Shaping a minibinder for a bacterial MaoC-like domain

A surface that combines greasy helices with an exposed strand edge poses two chemical problems at once. A binder has to cover the nonpolar side chains with shapes that fit, while placing its backbone where the strand can form hydrogen bonds. The target here, a bacterial MaoC-like domain-containing protein, presented such a site to a 69-residue minibinder. All structures and changes in binding were computed, and none was checked by measurement.

Target sequence: MSALPPIRIDAVEAAPMVVWVRAMNDDNPIHVDPAVADALGFGPRTVNPGPMNLAYAMNLLLAATPDRPIAAIEARFLGNVQSGDSVRAEGTQEGDTATLRLVRAEDGAVLVDAVARLRE

Starting binder sequence: MEPFEATEEDKKKVEEVFEKLKELKYVPLIGPNKDNALFILADAVVFERKNGVSLDGGEEVEFAVELED

Structure prediction before any mutation:
């Protein structure tokens, strides 16, 4: 079992969220309107789309083992990443299997966890 | 678990968005060999649409996919 080098994102920015939702025709305003996020109890900061959070976690493998494609993934989406949050991707690898998580740096909350299988 | 349903067009859309984000100095996927990751993300988007759910973490949702060789 080997620890993957962690990757930190110091503050998730709101502007990329707007680009994502426009391109994907995502009509959920929580990603672009802080007042909607606040009304739902998250505070007045937009919420990052889930696939973008999963991308942060997968970067652990893209950086550490760039020559081994990801063949499968099972992920749980457990908490929000909001604009201004600092997050850290962390994980371990043993053989063809990696365990990944995206955590909020401020409080250690696990926001995404996943198990990935690598191809030879 | 849902079968893998993303198409090459879906993957290309994700890839194009990420290329646009690079113009803003934002790079969500790193490294040169990211095709499978792009397909996984495309399938996550298809999963949200098909099932009417959000993977943003407001409610716990599980997503799983296996890619063919």
């Amino acid at each position: 079992m080997s620890a993957l080098p962690p990757i930190r994102i110091d503050a998730v920015e709101a502007a990329p969220m707007v680009v994502w939702v426009r391109a994907m025709n995502d009509d959920n305003p929580i990603h672009v309107d802080p007042a909607v996020a606040d009304a739902l109890g998250f505070g007045p900061r937009t919420v990052n789309p889930g696939p973008m959070n999963l991308a942060y976690a997968m970067n652990l493998l893209l950086a550490a083992t760039p020559d081994r494609p990801i063949a499968a993934i099972e992920a749980r989406f457990l908490g929000n990443v909001q604009s201004g949050d600092s997050v850290r991707a962390e994980g371990t690898q043993e053989g063809d299997t990696a365990t990944l998580r995206l955590v909020r740096a401020e409080d250690g909350a696990v926001l995404v966890d996943a198990v990935a299988r690598l191809r030879e | 678990m849902e079968p893998f349903e993303a198409t090459e067009e879906d993957k290309k859309k994700v890839e194009e968005v990420f290329e646009k984000l690079k113009e803003l100095k934002y790079v969500p996927l790193i490294g040169p060999n990211k095709d499978n990751a792009l397909f996984i993300l495309a399938d996550a988007v298809v999963f949200e649409r098909k099932n009417g759910v959000s993977l943003d973490g407001g409610e716990e949702v599980e997503f799983a996919v296996e890619l063919e060789d």

In the starting model, the binder's first helix lay against target W20 and M24. The following loop reached target N59 and L62, the second helix covered target P51 through M58, and a strand paired with target A71 through F77. Each candidate was made from, and compared with, the current lead, meaning the best design so far.

Candidate 1 carried Y26K, at a loop tyrosine that touched target P16, M52 and Y56 and hydrogen bonded to Y56. For this edit, the model expected binding to rise. The lysine kept the contact with P16 and formed a salt bridge with target E13, while binder V27 reached target I9. Pairing opposite charges may have helped in this pose, as may the resettling of the loop. Y26K was carried forward.

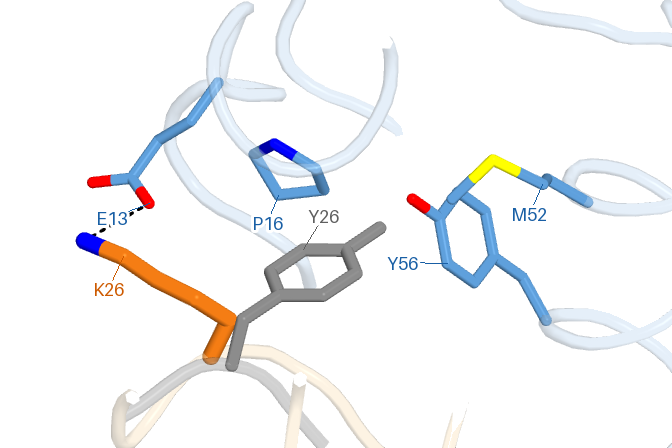
Y26K beside target E13, P16, M52 and Y56, with the old side chain gray, the new one orange and target residues blue. Dashes in these pictures mark polar contacts in a single prediction; only those that persist from model to model count as bonds in the text.

Candidate 2 combined K13L and V61E. Binder K13, in the first helix, rested on target M24, and V61, in the strand, paired with the backbone of target F77. Predicted binding came out level with the current lead, which stayed. L13 made no lasting contact, but binder V17 and K20 picked up M24, perhaps compensating. E61 kept the backbone bond, which needs no particular side chain.

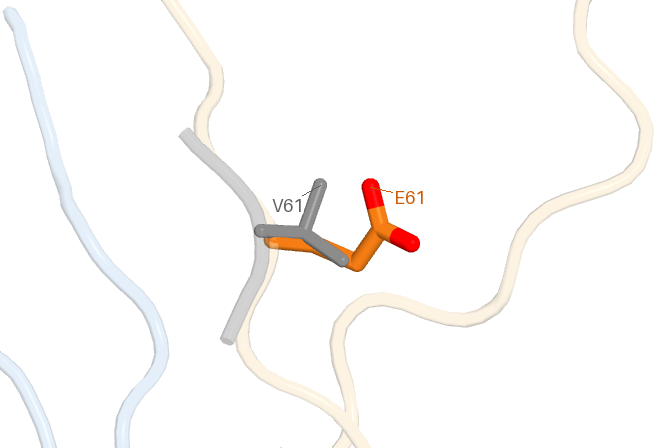
V61E, with no target residue near enough to draw.

Candidate 3 paired V17F, at a first-helix valine touching target W20, with L55S, at a loop leucine touching target G50 and F77. Per the model, the pair probably lowered affinity sharply. No reliable bound arrangement emerged, so there were no new contacts to read. The ring may have crowded the helix, or serine may have removed useful nonpolar cover.

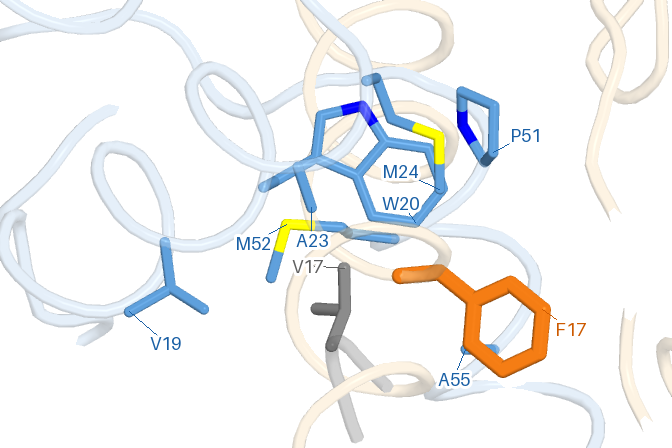
V17F laid onto the earlier pose, among target residues including W20, M24 and P51.

Candidate 4 made K13D alone, reversing the charge of the lysine on target M24. The model expected binding to hold, and the edit was not kept. Aspartate had no steady partner, and binder V17 and K20 again took over M24. With both leucine and aspartate tolerated, the lysine's contact appeared dispensable.

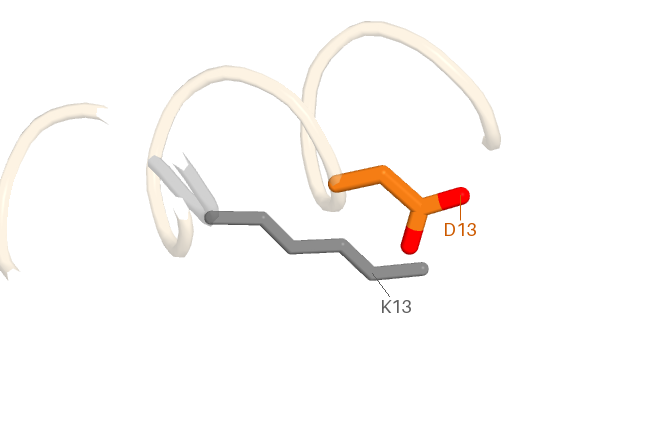
K13D, with the old binder laid onto the new pose and no target residue close enough to show.

Candidate 5 joined G57L to F63E. The loop glycine only grazed target F77 through N80, while the strand phenylalanine lay on target L54 and paired with the backbone of target A75. The computed result was a large loss in binding relative to the current lead. L57 reached target F42, and E63 kept the backbone bond but lost L54. A charge in that nonpolar spot was plausibly costly, though losing glycine's flexibility could also have mattered.

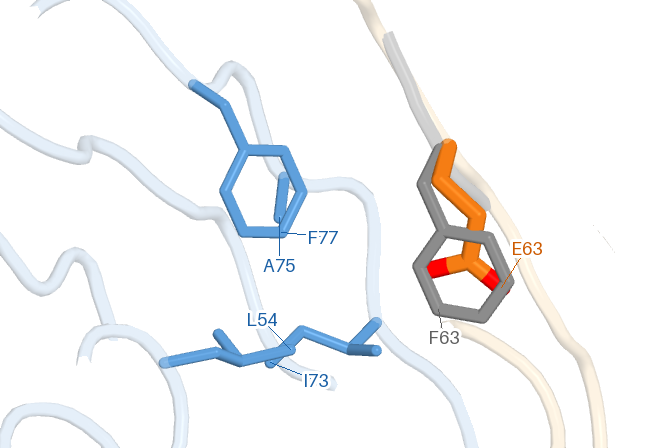
F63E with target L54, I73, A75 and F77.

Candidate 6 carried L67K, at a strand residue whose backbone bonded to target A71 and R119. Per the model, this probably lowered affinity. Both bonds survived, although binder R49 lost its bond to target M24. The local contacts did not explain the drop, but a positive charge near R119 may have been unwelcome.

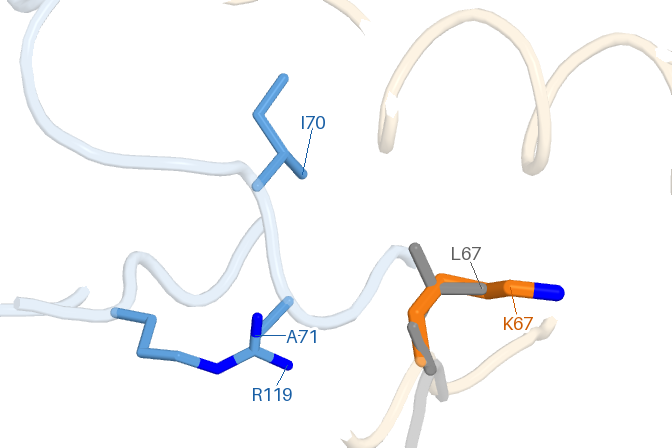
L67K with target I70, A71 and R119.

Candidate 7 made two loop edits, I30S and E59F. Binder I30 touched target N59, L62 and A63, while E59 merely brushed target F77. The model expected binding to fall steeply. S30 retained a backbone bond to N59 but none of the packing, and F59 remained marginal. Lost nonpolar cover at position 30 seemed the likelier cause, although the edits were not separated.

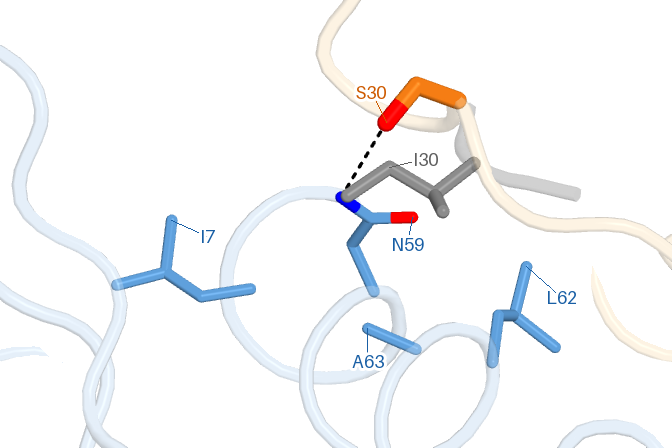
I30S with target I7, N59, L62 and A63.

Candidate 8 combined D10E, at a first-helix residue with no stable target contact, and V61E, at the strand position paired with target F77. When binding was modelled, the result was a gain over the current lead. E10 still had no partner, and E61 kept the backbone bond. The first helix shifted its contacts, bringing binder V17 and K20 onto target M24 and binder L21 onto target W20. Similar shifts had brought no gain in candidates 2 and 4, so the contacts left this one unexplained. Neither edit could be credited alone, and both joined Y26K in the current lead.

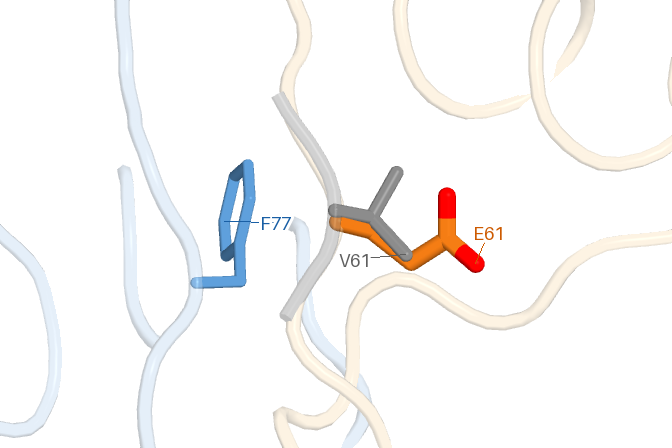
V61E beside target F77.

Candidate 9 made P32A in a loop and F39K in the second helix, where neither original residue steadily touched the target. Per the model, these probably cut affinity greatly. The new residues made no contact either, yet binder K20 left target M24 and binder L21 left target W20. The edits may have acted indirectly, through loop stiffness or the binder's own packing.

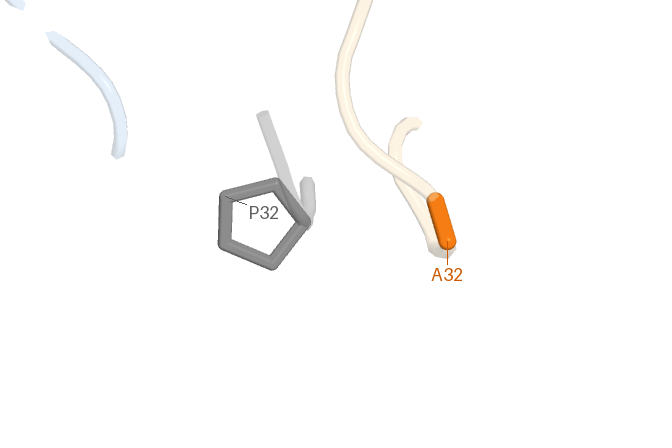
P32A, with no target residue within drawing range.

Candidate 10 restored tyrosine with K26Y. In the current lead, the lysine lay against target P16 and V19 and no longer bridged to target E13. The model expected binding to fall a long way. Tyrosine touched target P16, M52 and Y56, and the first helix reverted toward its starting contacts. Lysine's advantage here therefore seemed to lie in the pose it allowed, more than in a charge pair.

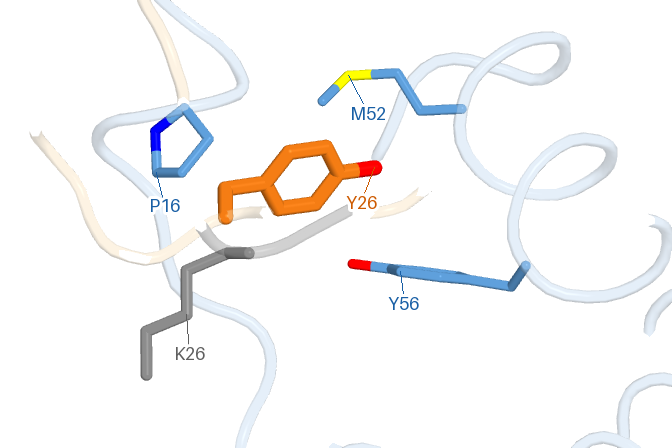
K26Y with target P16, M52 and Y56, the old binder laid onto the new pose.

Candidate 11 paired R49M with L55Q. Binder R49, in the second helix, hydrogen bonded to the backbone of target M24, and loop residue L55 rested on target F77. The prediction was a large loss in binding against the current lead. M49 touched target M24 and D26 but could not donate that bond, while Q55 left F77 for target L40 and F42. Binder E48 also came near the like-charged target D26. Any of these changes could have contributed.

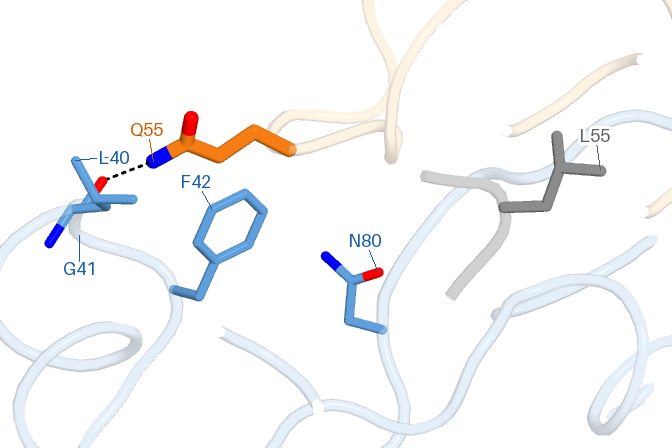
L55Q with target L40, G41, F42 and N80, the old binder laid onto the new pose.

Candidate 12 combined K26Y, at the lysine on target P16 and V19, with D43Y, at a second-helix residue without a steady target partner. Per the model, the pair probably did not alter affinity, and the current lead stayed. This tyrosine at position 26 kept the lysine's contacts, Y43 made none, and the remaining interface held. Comparison with candidate 10 suggested that D43Y offset the cost of K26Y, perhaps by steadying the pose from within the binder.

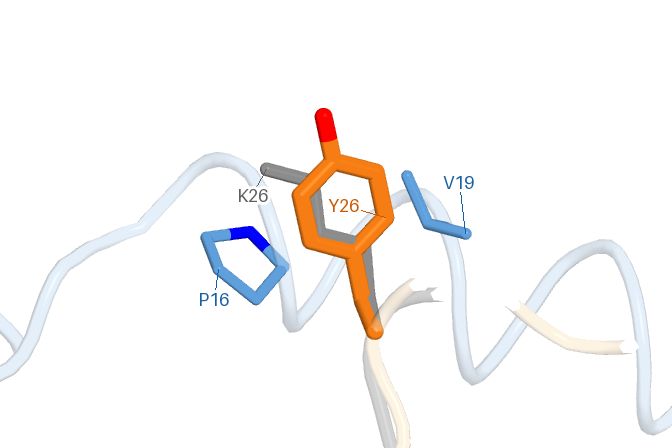
K26Y beside target P16 and V19.

Candidate 13 again replaced the lysine on target P16 and V19, now pairing K26Y with P32A at the noncontacting loop proline. The model expected binding to drop markedly. Y26 touched target E13 and P16, and the first helix slipped back toward its earlier contacts. Since K26Y alone had also fared badly, the share due to P32A was unclear.

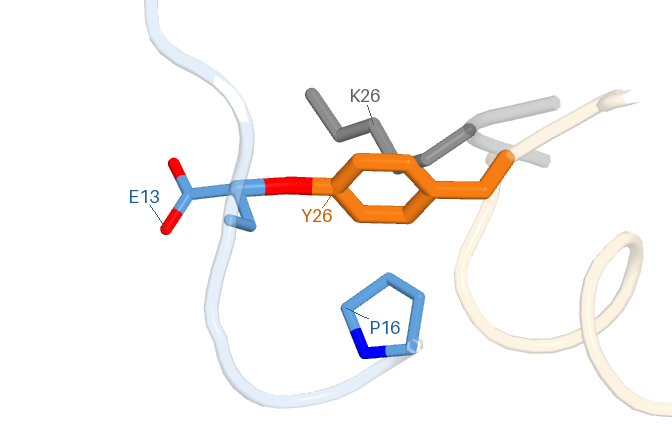
K26Y with target E13 and P16, the old binder laid onto the new pose.

Candidate 14 carried L29H, at a loop leucine nestled against target A55 and L62. Modelled binding showed a large loss relative to the current lead. Histidine only skimmed target N59, and binder L24 came off target V19 and W20. A flat, polar ring probably suited this greasy patch poorly and unsettled the neighboring loop.

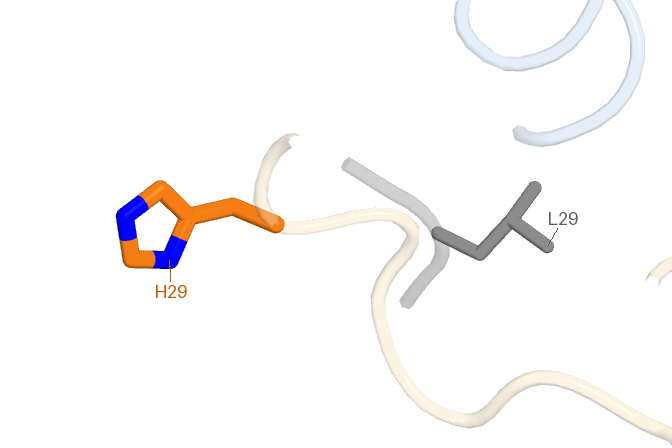
L29H, with the old binder laid onto the new pose and no target residue near enough to draw.

Candidate 15 made the loop edits L55M and E68R. The leucine touched target F77, and the glutamate scarcely reached target R119. Per the model, the pair probably weakened affinity severely. M55 touched target G50, P51 and F77, and R68 stayed peripheral, but binder L41 lost target W20 and binder E48 lost P51. Methionine may have displaced the second helix, or arginine may have been repelled by R119. Extra contacts at one residue did not ensure a better interface.

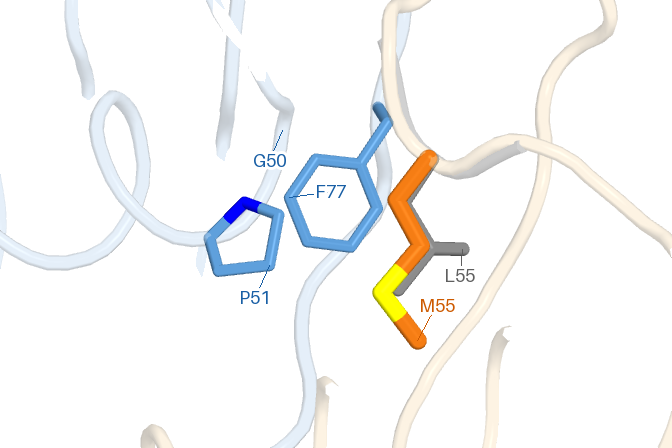
L55M with target G50, P51 and F77.

Candidate 16 used L29A to shorten the leucine on target A55 and L62. The model expected binding to fall heavily. Alanine held no steady contact, and binder K20, L24 and K26 each lost a partner. Together with L29H, this suggested that the position needed both nonpolar character and enough reach.

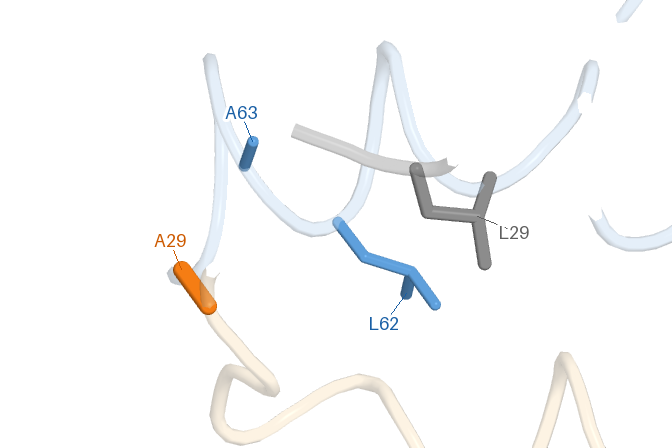
L29A with target L62 and A63, the old binder laid onto the new pose.

Candidate 17 carried E66M, at a strand glutamate lying against target A72. The predicted result was a loss in binding relative to the current lead. Methionine kept that contact, while binder E62 approached the like-charged target E74. E66 had bridged to target R117 in the starting design, so a residual attraction may have been lost, although the current lead showed no such bridge.

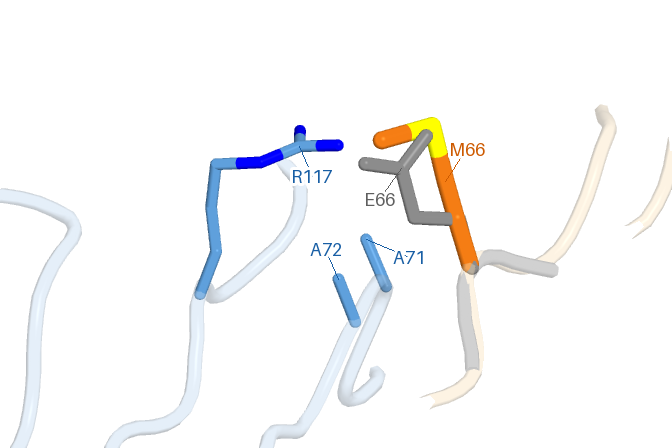
E66M with target A71, A72 and R117.

Candidate 18 made F63M, at the strand phenylalanine on target L54. Per the model, this probably reduced affinity. Methionine preserved the backbone bond to target A75 but touched target F77 instead of L54. As in candidate 5, intact strand pairing apparently could not make up for the ring's packing.

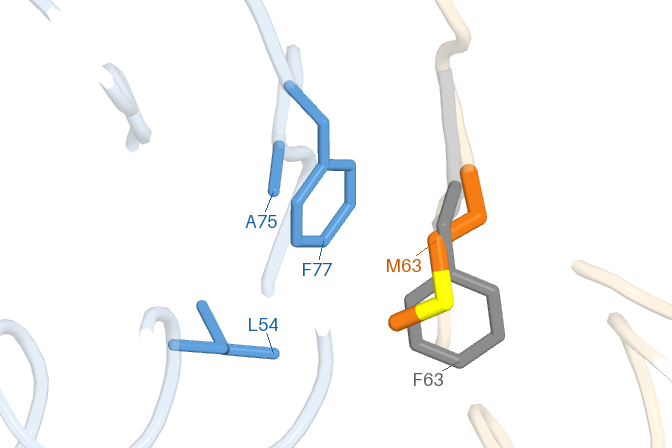
F63M with target L54, A75 and F77.

Candidate 19 carried I30P, at the loop isoleucine that touched target N59 and A63 and bonded to N59 through its backbone. The model expected binding to fall. Proline kept no steady contact, and binder K26 lost target P16 and V19. Proline lacks a backbone amide hydrogen and restricts the chain, which likely cost both the bond and the loop's fit.

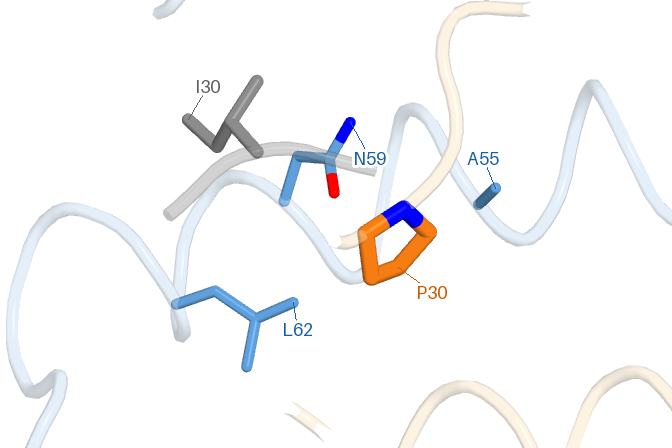
I30P with target A55, N59 and L62, the old binder laid onto the new pose.

The best design overall was candidate 8, carrying D10E, Y26K and V61E. It was predicted to bind far better than the start, with a confidently modelled interface.

Final binder sequence: MEPFEATEEEKKKVEEVFEKLKELKKVPLIGPNKDNALFILADAVVFERKNGVSLDGGEEEEFAVELED

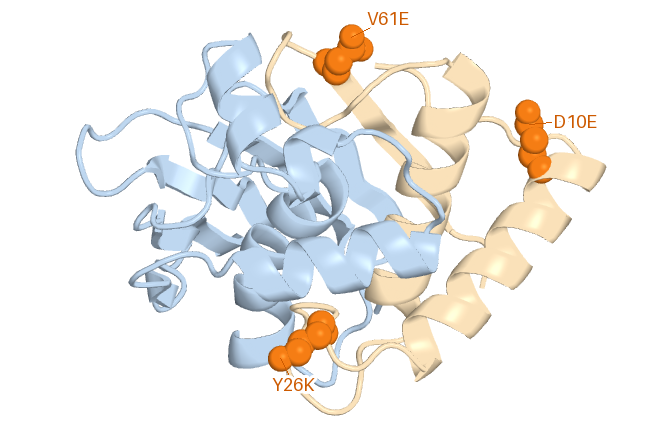
The final complex, with the target pale blue, the binder pale orange and the side chains changed from the start as orange spheres.

For this target, the predictions favored well-fitted nonpolar side chains beside a paired strand. In the binder, that meant leucine at 29 against target A55 and L62, isoleucine with a free backbone amide at 30 against target N59 and A63, and phenylalanine at 63 against target L54. Leucine at 55, on target F77, also seemed preferred, though it was only edited alongside other positions. Binder A37, I40, L41, A44 and V45 formed an untested nonpolar center, while binder V17, L21 and L24 covered the region of target W20 and M24. Binder positions 61, 63, 65 and 67 supplied the backbone pairing.

Around that center, the predictions favored lysine at binder position 26, with tyrosine matching it only alongside D43Y, as well as glutamate at 66 and the glutamates at 10 and 61 taken together. Position 13 was tolerant. They argued against shrinking the nonpolar anchors or making them polar, against proline at 30 or lysine at 67, and against assuming that a residue with no target contact was free to change.